# Fitting a minibinder to a PARP9 macro domain

A phenylalanine sits on a helix of the target, a macro domain of human PARP9, with charged side chains and a glycine-rich loop nearby. An 85-residue helical minibinder faces this site, mainly through its second and third helices.

Target sequence: LQVFRKMLTPRIELSVWKDDLTTHAVDAVVNAANEDLLHGGGLALALVKAGGFEIQEESKQFVARYGKVSAGEIAVTGAGRLPCKQIIHAVGPRWMEWDKQGCTGKLQRAIVSILNYVIYKNTHIKTVAIPALSSGIFQFPLNLCTKTIVETIRVSLQGKPMMSNLKEIHLVSNEDPTVAAFKAASEFIL

Starting binder: MSKYAEKLADALINILKALFKSGKYSSDELYKAFNDAFEILYSVALALVKKGLISKEDAFDGVFKFFEDFDKLTKTKEFKELEKQ

Backbone model:
Amino acid sequence: LQVFRKMLTPRIELSVWKDDLTTHAVDAVVNAANEDLLHGGGLALALVKAGGFEIQEESKQFVARYGKVSAGEIAVTGAGRLPCKQIIHAVGPRWMEWDKQGCTGKLQRAIVSILNYVIYKNTHIKTVAIPALSSGIFQFPLNLCTKTIVETIRVSLQGKPMMSNLKEIHLVSNEDPTVAAFKAASEFIL
Amino acid sequence: MSKYAEKLADALINILKALFKSGKYSSDELYKAFNDAFEILYSVALALVKKGLISKEDAFDGVFKFFEDFDKLTKTKEFKELEKQ
């Protein structure tokens, strides 16, 4: 169920969806990952159960080769049996009340990392779905999380020449409060 | 017969539950213990598969059971209250 849409550029549409990310039809799905890429709960576990354990095996191989994935960074794996082509494992910050700006900066960096990948590094990705990174177990306040994500997308796409095939950015959750927060942030900022 | 990975998973979950019930550990420490327990389970399961003692399918079943059992623990009211601290 799409509850918001708007063209951010002449070529790129942002939309907000209430849907199950494990079946959402896009080229790349973003996982809300931890630094170890250990997909043992929440959205990450749902993705591995739906797509197959090979997602966890590839994630372990990534960490073995390149080390842990810091907050603000990403790792990419195949998608197993998921309908998407790739999973982008993005690590958002753990919320720290005494360092709100640092946490916000790390979430911004995670979004920029996702966008840089789909715009510049894998030009076969036309559609990407992004969840509310850090808003669950990592305790980032939901309204600030969704506002930061939407604002970072808006700023990142502003004024740039579009040399990519990216056409759609989907903000996706299966939880009503999160969908409402994404929709409100999108309406306010866009 | 070939449920060795599930038996190890059950033993590791019981340890995590005991750590949780002790009241002595933060949620961060419990998540770290979970990560360590996964590494043990994965390493043993992989070794057993390489030696032909269990199938890959049996190993995956054990790991998924381990993930599901811990996920259930983290969804309890008591665990959620611990995470707020």

Every interface here is generated by a model, and every effect on binding is predicted from those structures rather than measured. Each mutant is compared with the parent, the best design so far.

## The target's helical face and neighbouring loop

N35V with F60Y is a predicted improvement. On binder helix 2, V35 gives up a hydrogen bond to target D36 but still rests against L38. On helix 3, Y60 keeps a ring against target F53 and adds packing and a hydrogen bond with E57. Either change could be responsible, and both enter the parent.

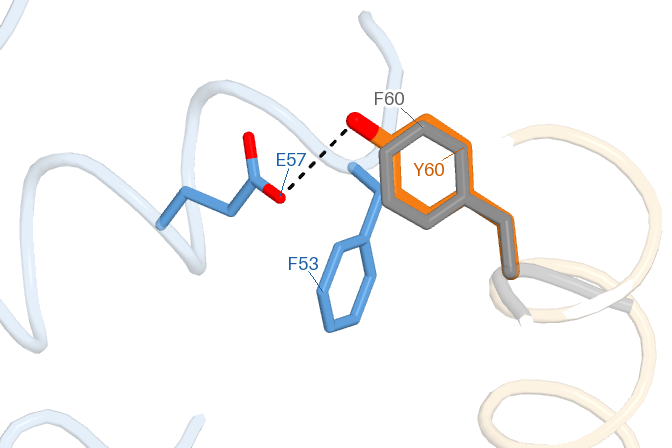
F60Y beside target F53 and E57, with the old side chain gray, the new one orange and target residues blue. Throughout, dashed lines are the polar contacts of just the one model drawn; some don't hold up in repeat predictions, and the text doesn't count them.

Once F64W and F67M are made, the binder is expected to grip about as tightly as the parent. W64 keeps target V48 and K49 but loses L45 and F53, while M67 leaves the target's L38–G40 loop and L45 for F53. New contacts from binder helix 2 may compensate. The parent stays.

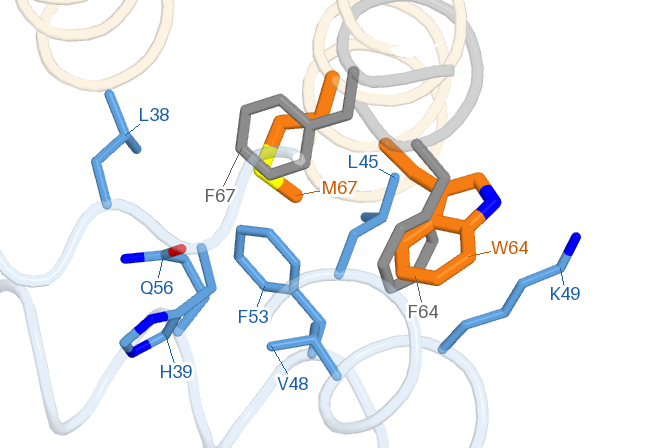
F64W and F67M among target L38, H39, L45, V48, K49, F53 and Q56.

For K56H, on helix 3, the model expects binding to fall sharply. Binder K56 has no lasting contact with the target, and the mutant cannot be placed reliably, so contacts do not explain the loss. The change is dropped.

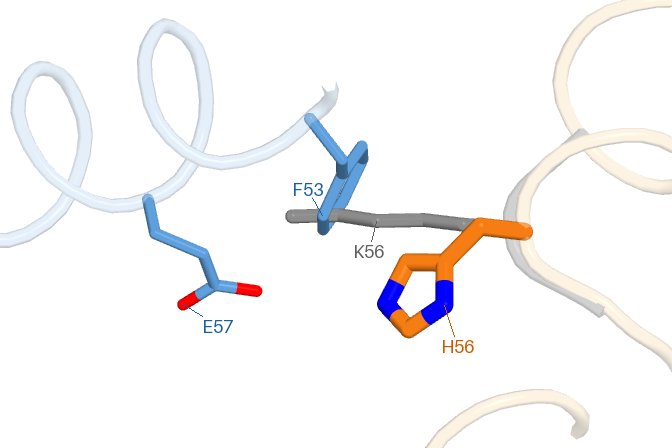
K56H near target F53 and E57, with the old binder laid onto the new pose.

V63F is likely an improvement, the model predicts. Both side chains reach target F53 from helix 3, but the larger one may cover its ring better. Binder F38 and F67 also gain contact with F53, while binder Y42 loses it. F63 is carried forward.

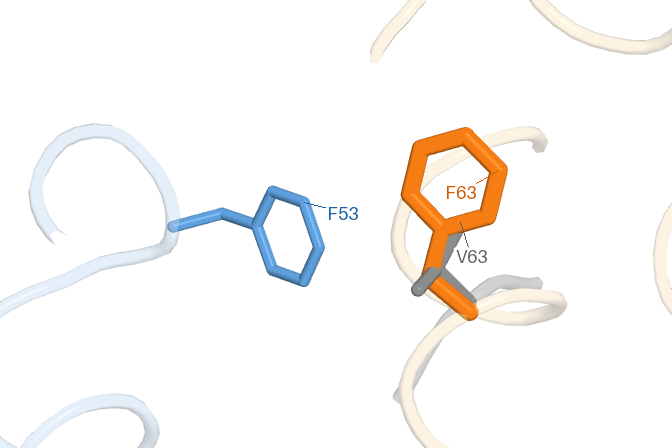
V63F beside target F53.

With F67M and E68D in place, the modelled grip is looser than the parent's. The shorter D68 keeps the salt bridge to target K49, but M67 loses target L38 and H39, and binder D71 slips off target G41. Poorer coverage of the loop is a plausible cause, though the changes are not separated. Neither is kept.

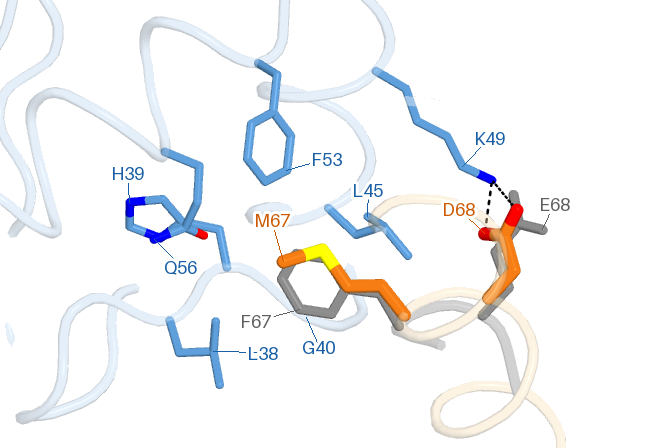
F67M and E68D with target L38, H39, G40, L45, K49, F53 and Q56.

For F64Y, F67W and K80I together, the model expects a steep fall in binding. The parent's two phenylalanines span the target's loop and helical face, while K80 on helix 4 makes no stable contact. Bulkier, more polar rings may fit poorly, but with no trustworthy structure the cause stays open. The parent stands.

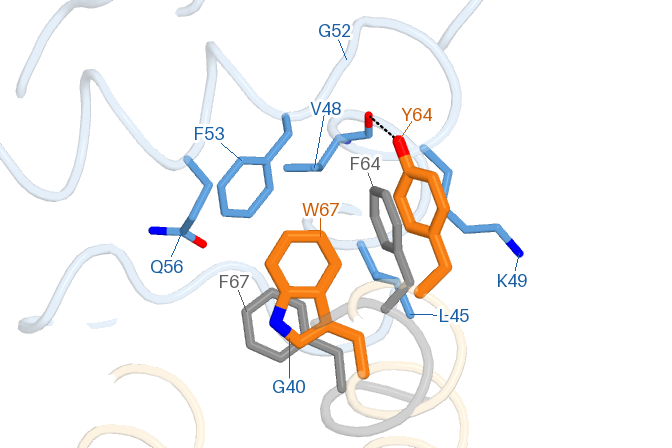
F64Y and F67W with target G40, L45, V48, K49, G52, F53 and Q56.

Y60F is a predicted setback. The ring still lies against target F53, but removing its hydroxyl ends the hydrogen bond to E57. Binder Y31 also loses its bond to target N34. This single change suggests that the hydroxyl gives tyrosine its edge over phenylalanine, and Y60 stays.

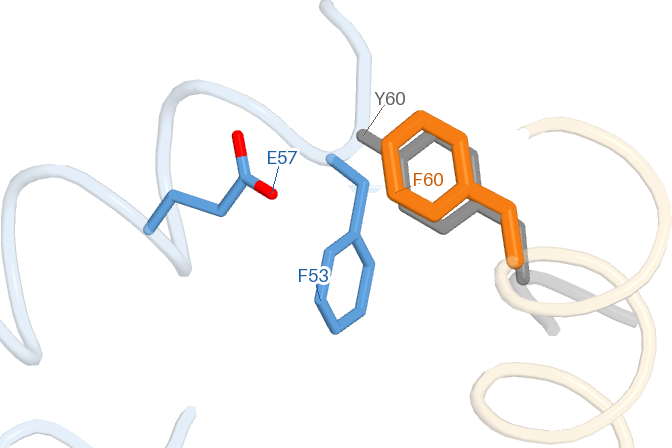
Y60F beside target F53 and E57.

## Along the target's loops

Once Y60L, F67Y and E83Q are made, the binder is predicted to grip far more loosely. The changes remove the tyrosine bonded to target E57, add a hydroxyl to the ring on the glycine-rich loop, and neutralize a glutamate grazing target I137 and Q139. The model finds no convincing arrangement, so blame cannot be assigned. All three are discarded.

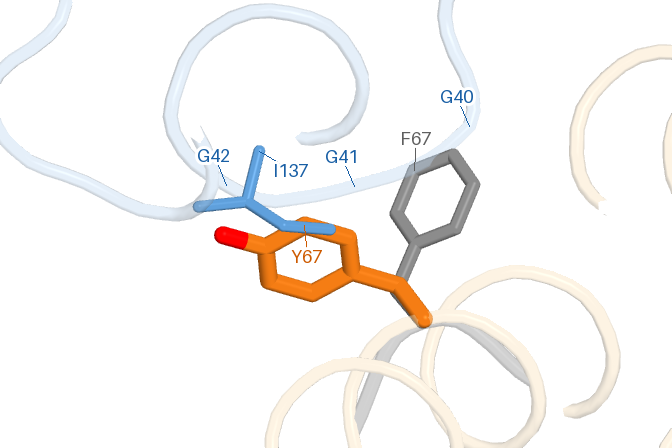
F67Y near target G40, G41, G42 and I137, with the old binder laid onto the new pose.

For A47G, F63M and E83L, the model expects binding to rise slightly. On helix 4, L83 settles against target I137, a hydrophobic partner that plausibly suits leucine better than glutamate. Binder T74 reaches I137 too. M63 keeps the contact with target F53, and binder position 47 makes no regular contact either way. The three pass into the parent together.

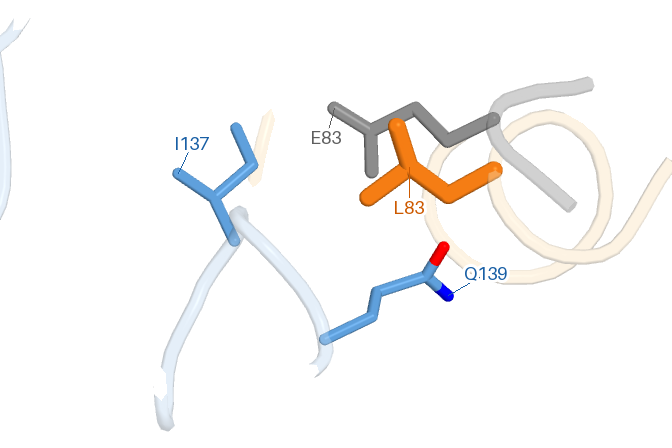
E83L beside target I137 and Q139.

Y31N is likely a setback, by the model's estimate. On helix 2, Y31 lies along target N34, E35 and D36 and hydrogen-bonds to N34 and D36. Asparagine only brushes D36, probably because it is too short to cover this loop, and binder T74 loses target I137. Y31 remains.

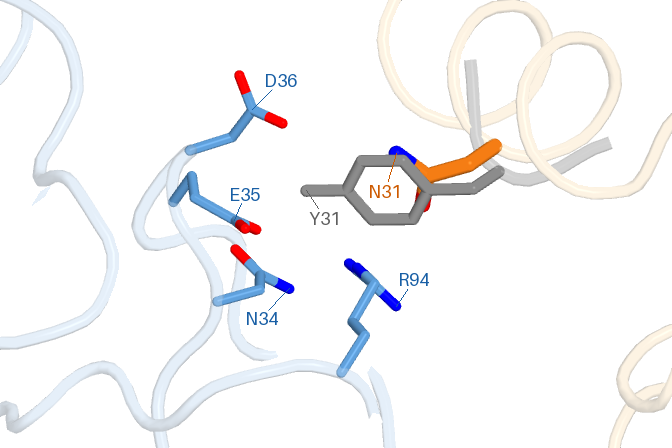
Y31N with target N34, E35, D36 and R94.

## The charged rim

Once F34Y and Y60F are made, the computed grip loosens. Binder position 34 leans on target L38 with either ring, while F60 again lacks the hydrogen bond to target E57, and binder Y31 loses target N34. This echoes Y60F alone, leaving the effect of F34Y uncertain. The parent is unchanged.

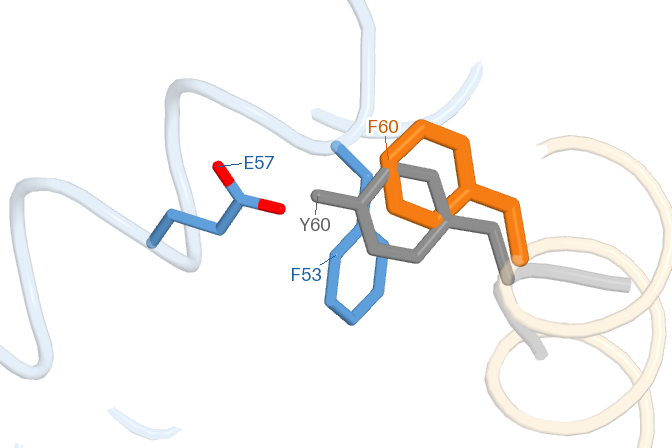
Y60F with target F53 and E57.

For E39W with Y60I, the model expects binding to hold. On helix 2, W39 trades a salt bridge with target K60 for packing against that lysine. I60 keeps target F53 but loses E57. The E57 bond thus seems dispensable in this combination, perhaps because new packing offsets it. Neither change is adopted.

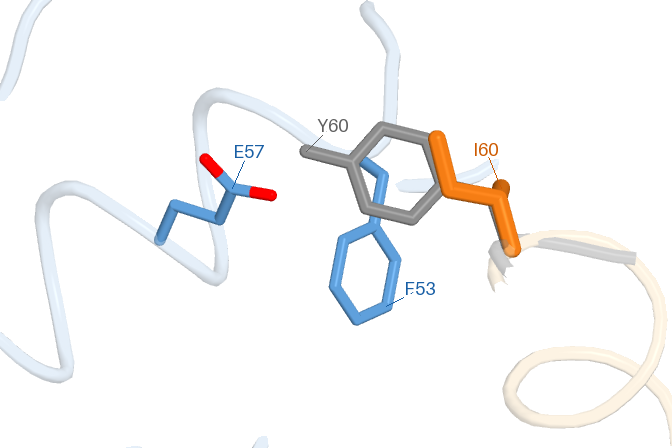
Y60I beside target F53 and E57.

V35A with E68D is predicted to be a wash. A35 loses target D36 and scarcely reaches L38, while D68 preserves the salt bridge to target K49. Binder Y31 loses its hydrogen bonds, but binder F34 and F64 pick up target G40 and L45 respectively, which may balance the losses. The parent is retained.

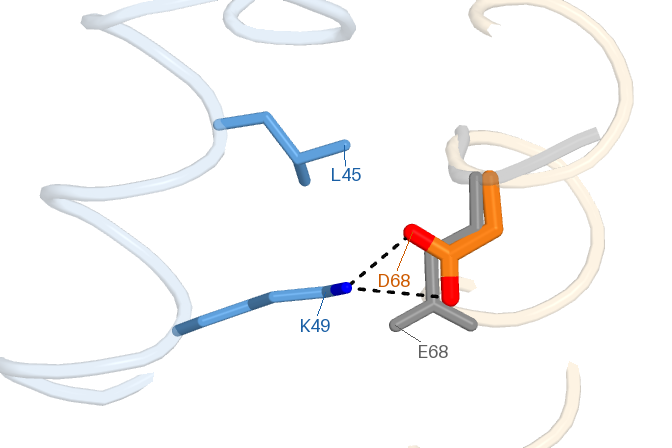
E68D near target L45 and K49.

Once L46H is made, the binder is expected to grip slightly more tightly. Leucine on helix 2 hardly reaches target E57, whereas histidine hydrogen-bonds to it. A polar donor probably suits that carboxylate better than a hydrocarbon does. H46 joins the parent.

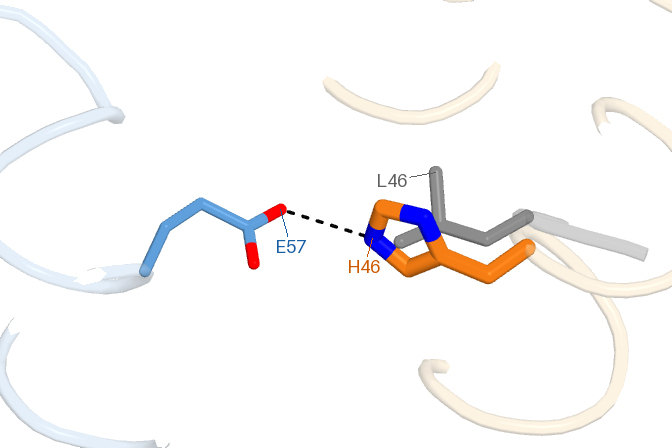
L46H beside target E57.

## Binder helix 3 and its surroundings

For G47A with F70W, the model expects binding to rise. Binder position 47 still has no consistent target contact, and position 70 only skims target G40 with either ring, so contacts do not explain the gain. Alanine may steady helix 2, or tryptophan may improve the binder's own packing. Both are kept.

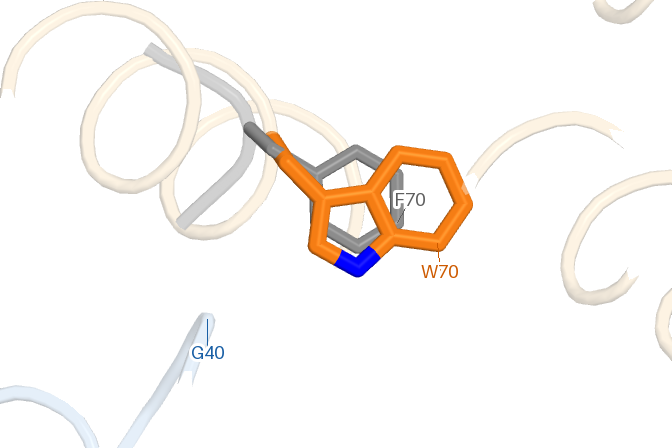
F70W near target G40.

Y4F, M63F and D69N together are a slight predicted improvement. F63 meets target F53 as methionine does, while binder position 4 on helix 1 and position 69 on helix 3 form no persistent contacts. Binder H46 loses its bond to target E57, and Y60 its packing there, so the contacts offer no clear reason for the gain. All three are carried forward.

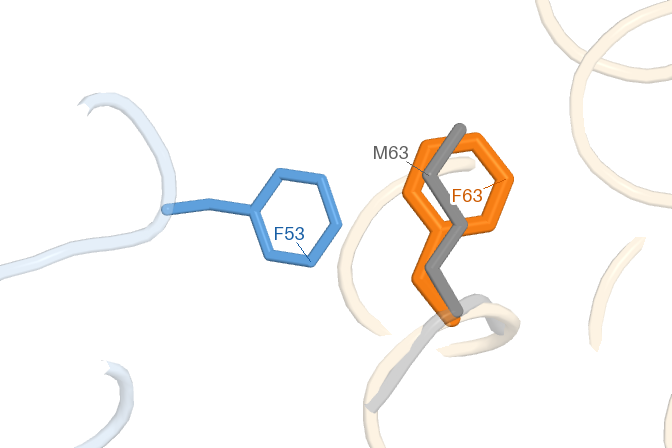
M63F beside target F53.

## The whole interface

This last mutant is the best design overall, with a confidently modelled interface and far better predicted binding than the start. It carries Y4F, N35V, L46H, F60Y, V63F, D69N, F70W and E83L.

Final binder: MSKFAEKLADALINILKALFKSGKYSSDELYKAFVDAFEILYSVAHALVKKGLISKEDAYDGFFKFFENWDKLTKTKEFKELLKQ

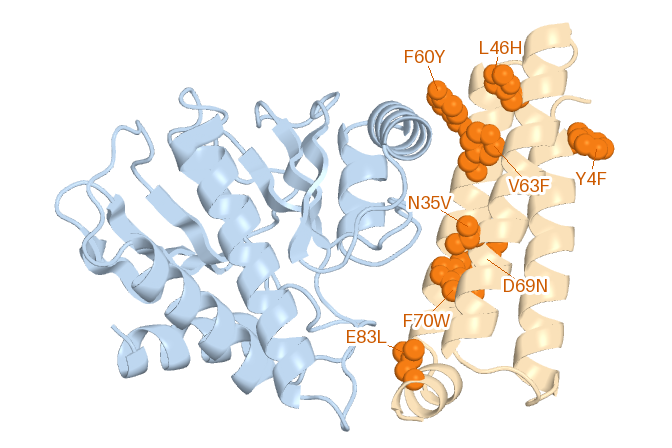
The final complex, with the target pale blue, the binder pale orange and side chains that differ from the start as orange spheres.

The predictions favor a hydrophobic, largely aromatic face on binder helix 3. Tyrosine at 60 and a nonpolar residue larger than valine at 63 meet target F53. Binder F64 covers target L45, V48, K49 and F53, and binder F67 links that helical face to the glycine-rich loop.

Around this centre, they favor tyrosine at binder 31 along target N34–D36, nonpolar residues at 34, 35 and 38 against target L38, and possibly leucine at 83 against target I137. Acidic residues at binder 39 and 68 pair with target K60 and K49, though the first can be replaced in combination. Hydrogen-bond donors suit target E57, a role that binder Y42 fills in the final model. The binder's A47 and W70 are favored as a pair, despite little direct contact.

The predictions argue against the single changes Y31N, K56H and Y60F. They also counsel caution at binder F64 and F67: no mutant replacing either improves on its parent, although each of those mutants carries other changes too.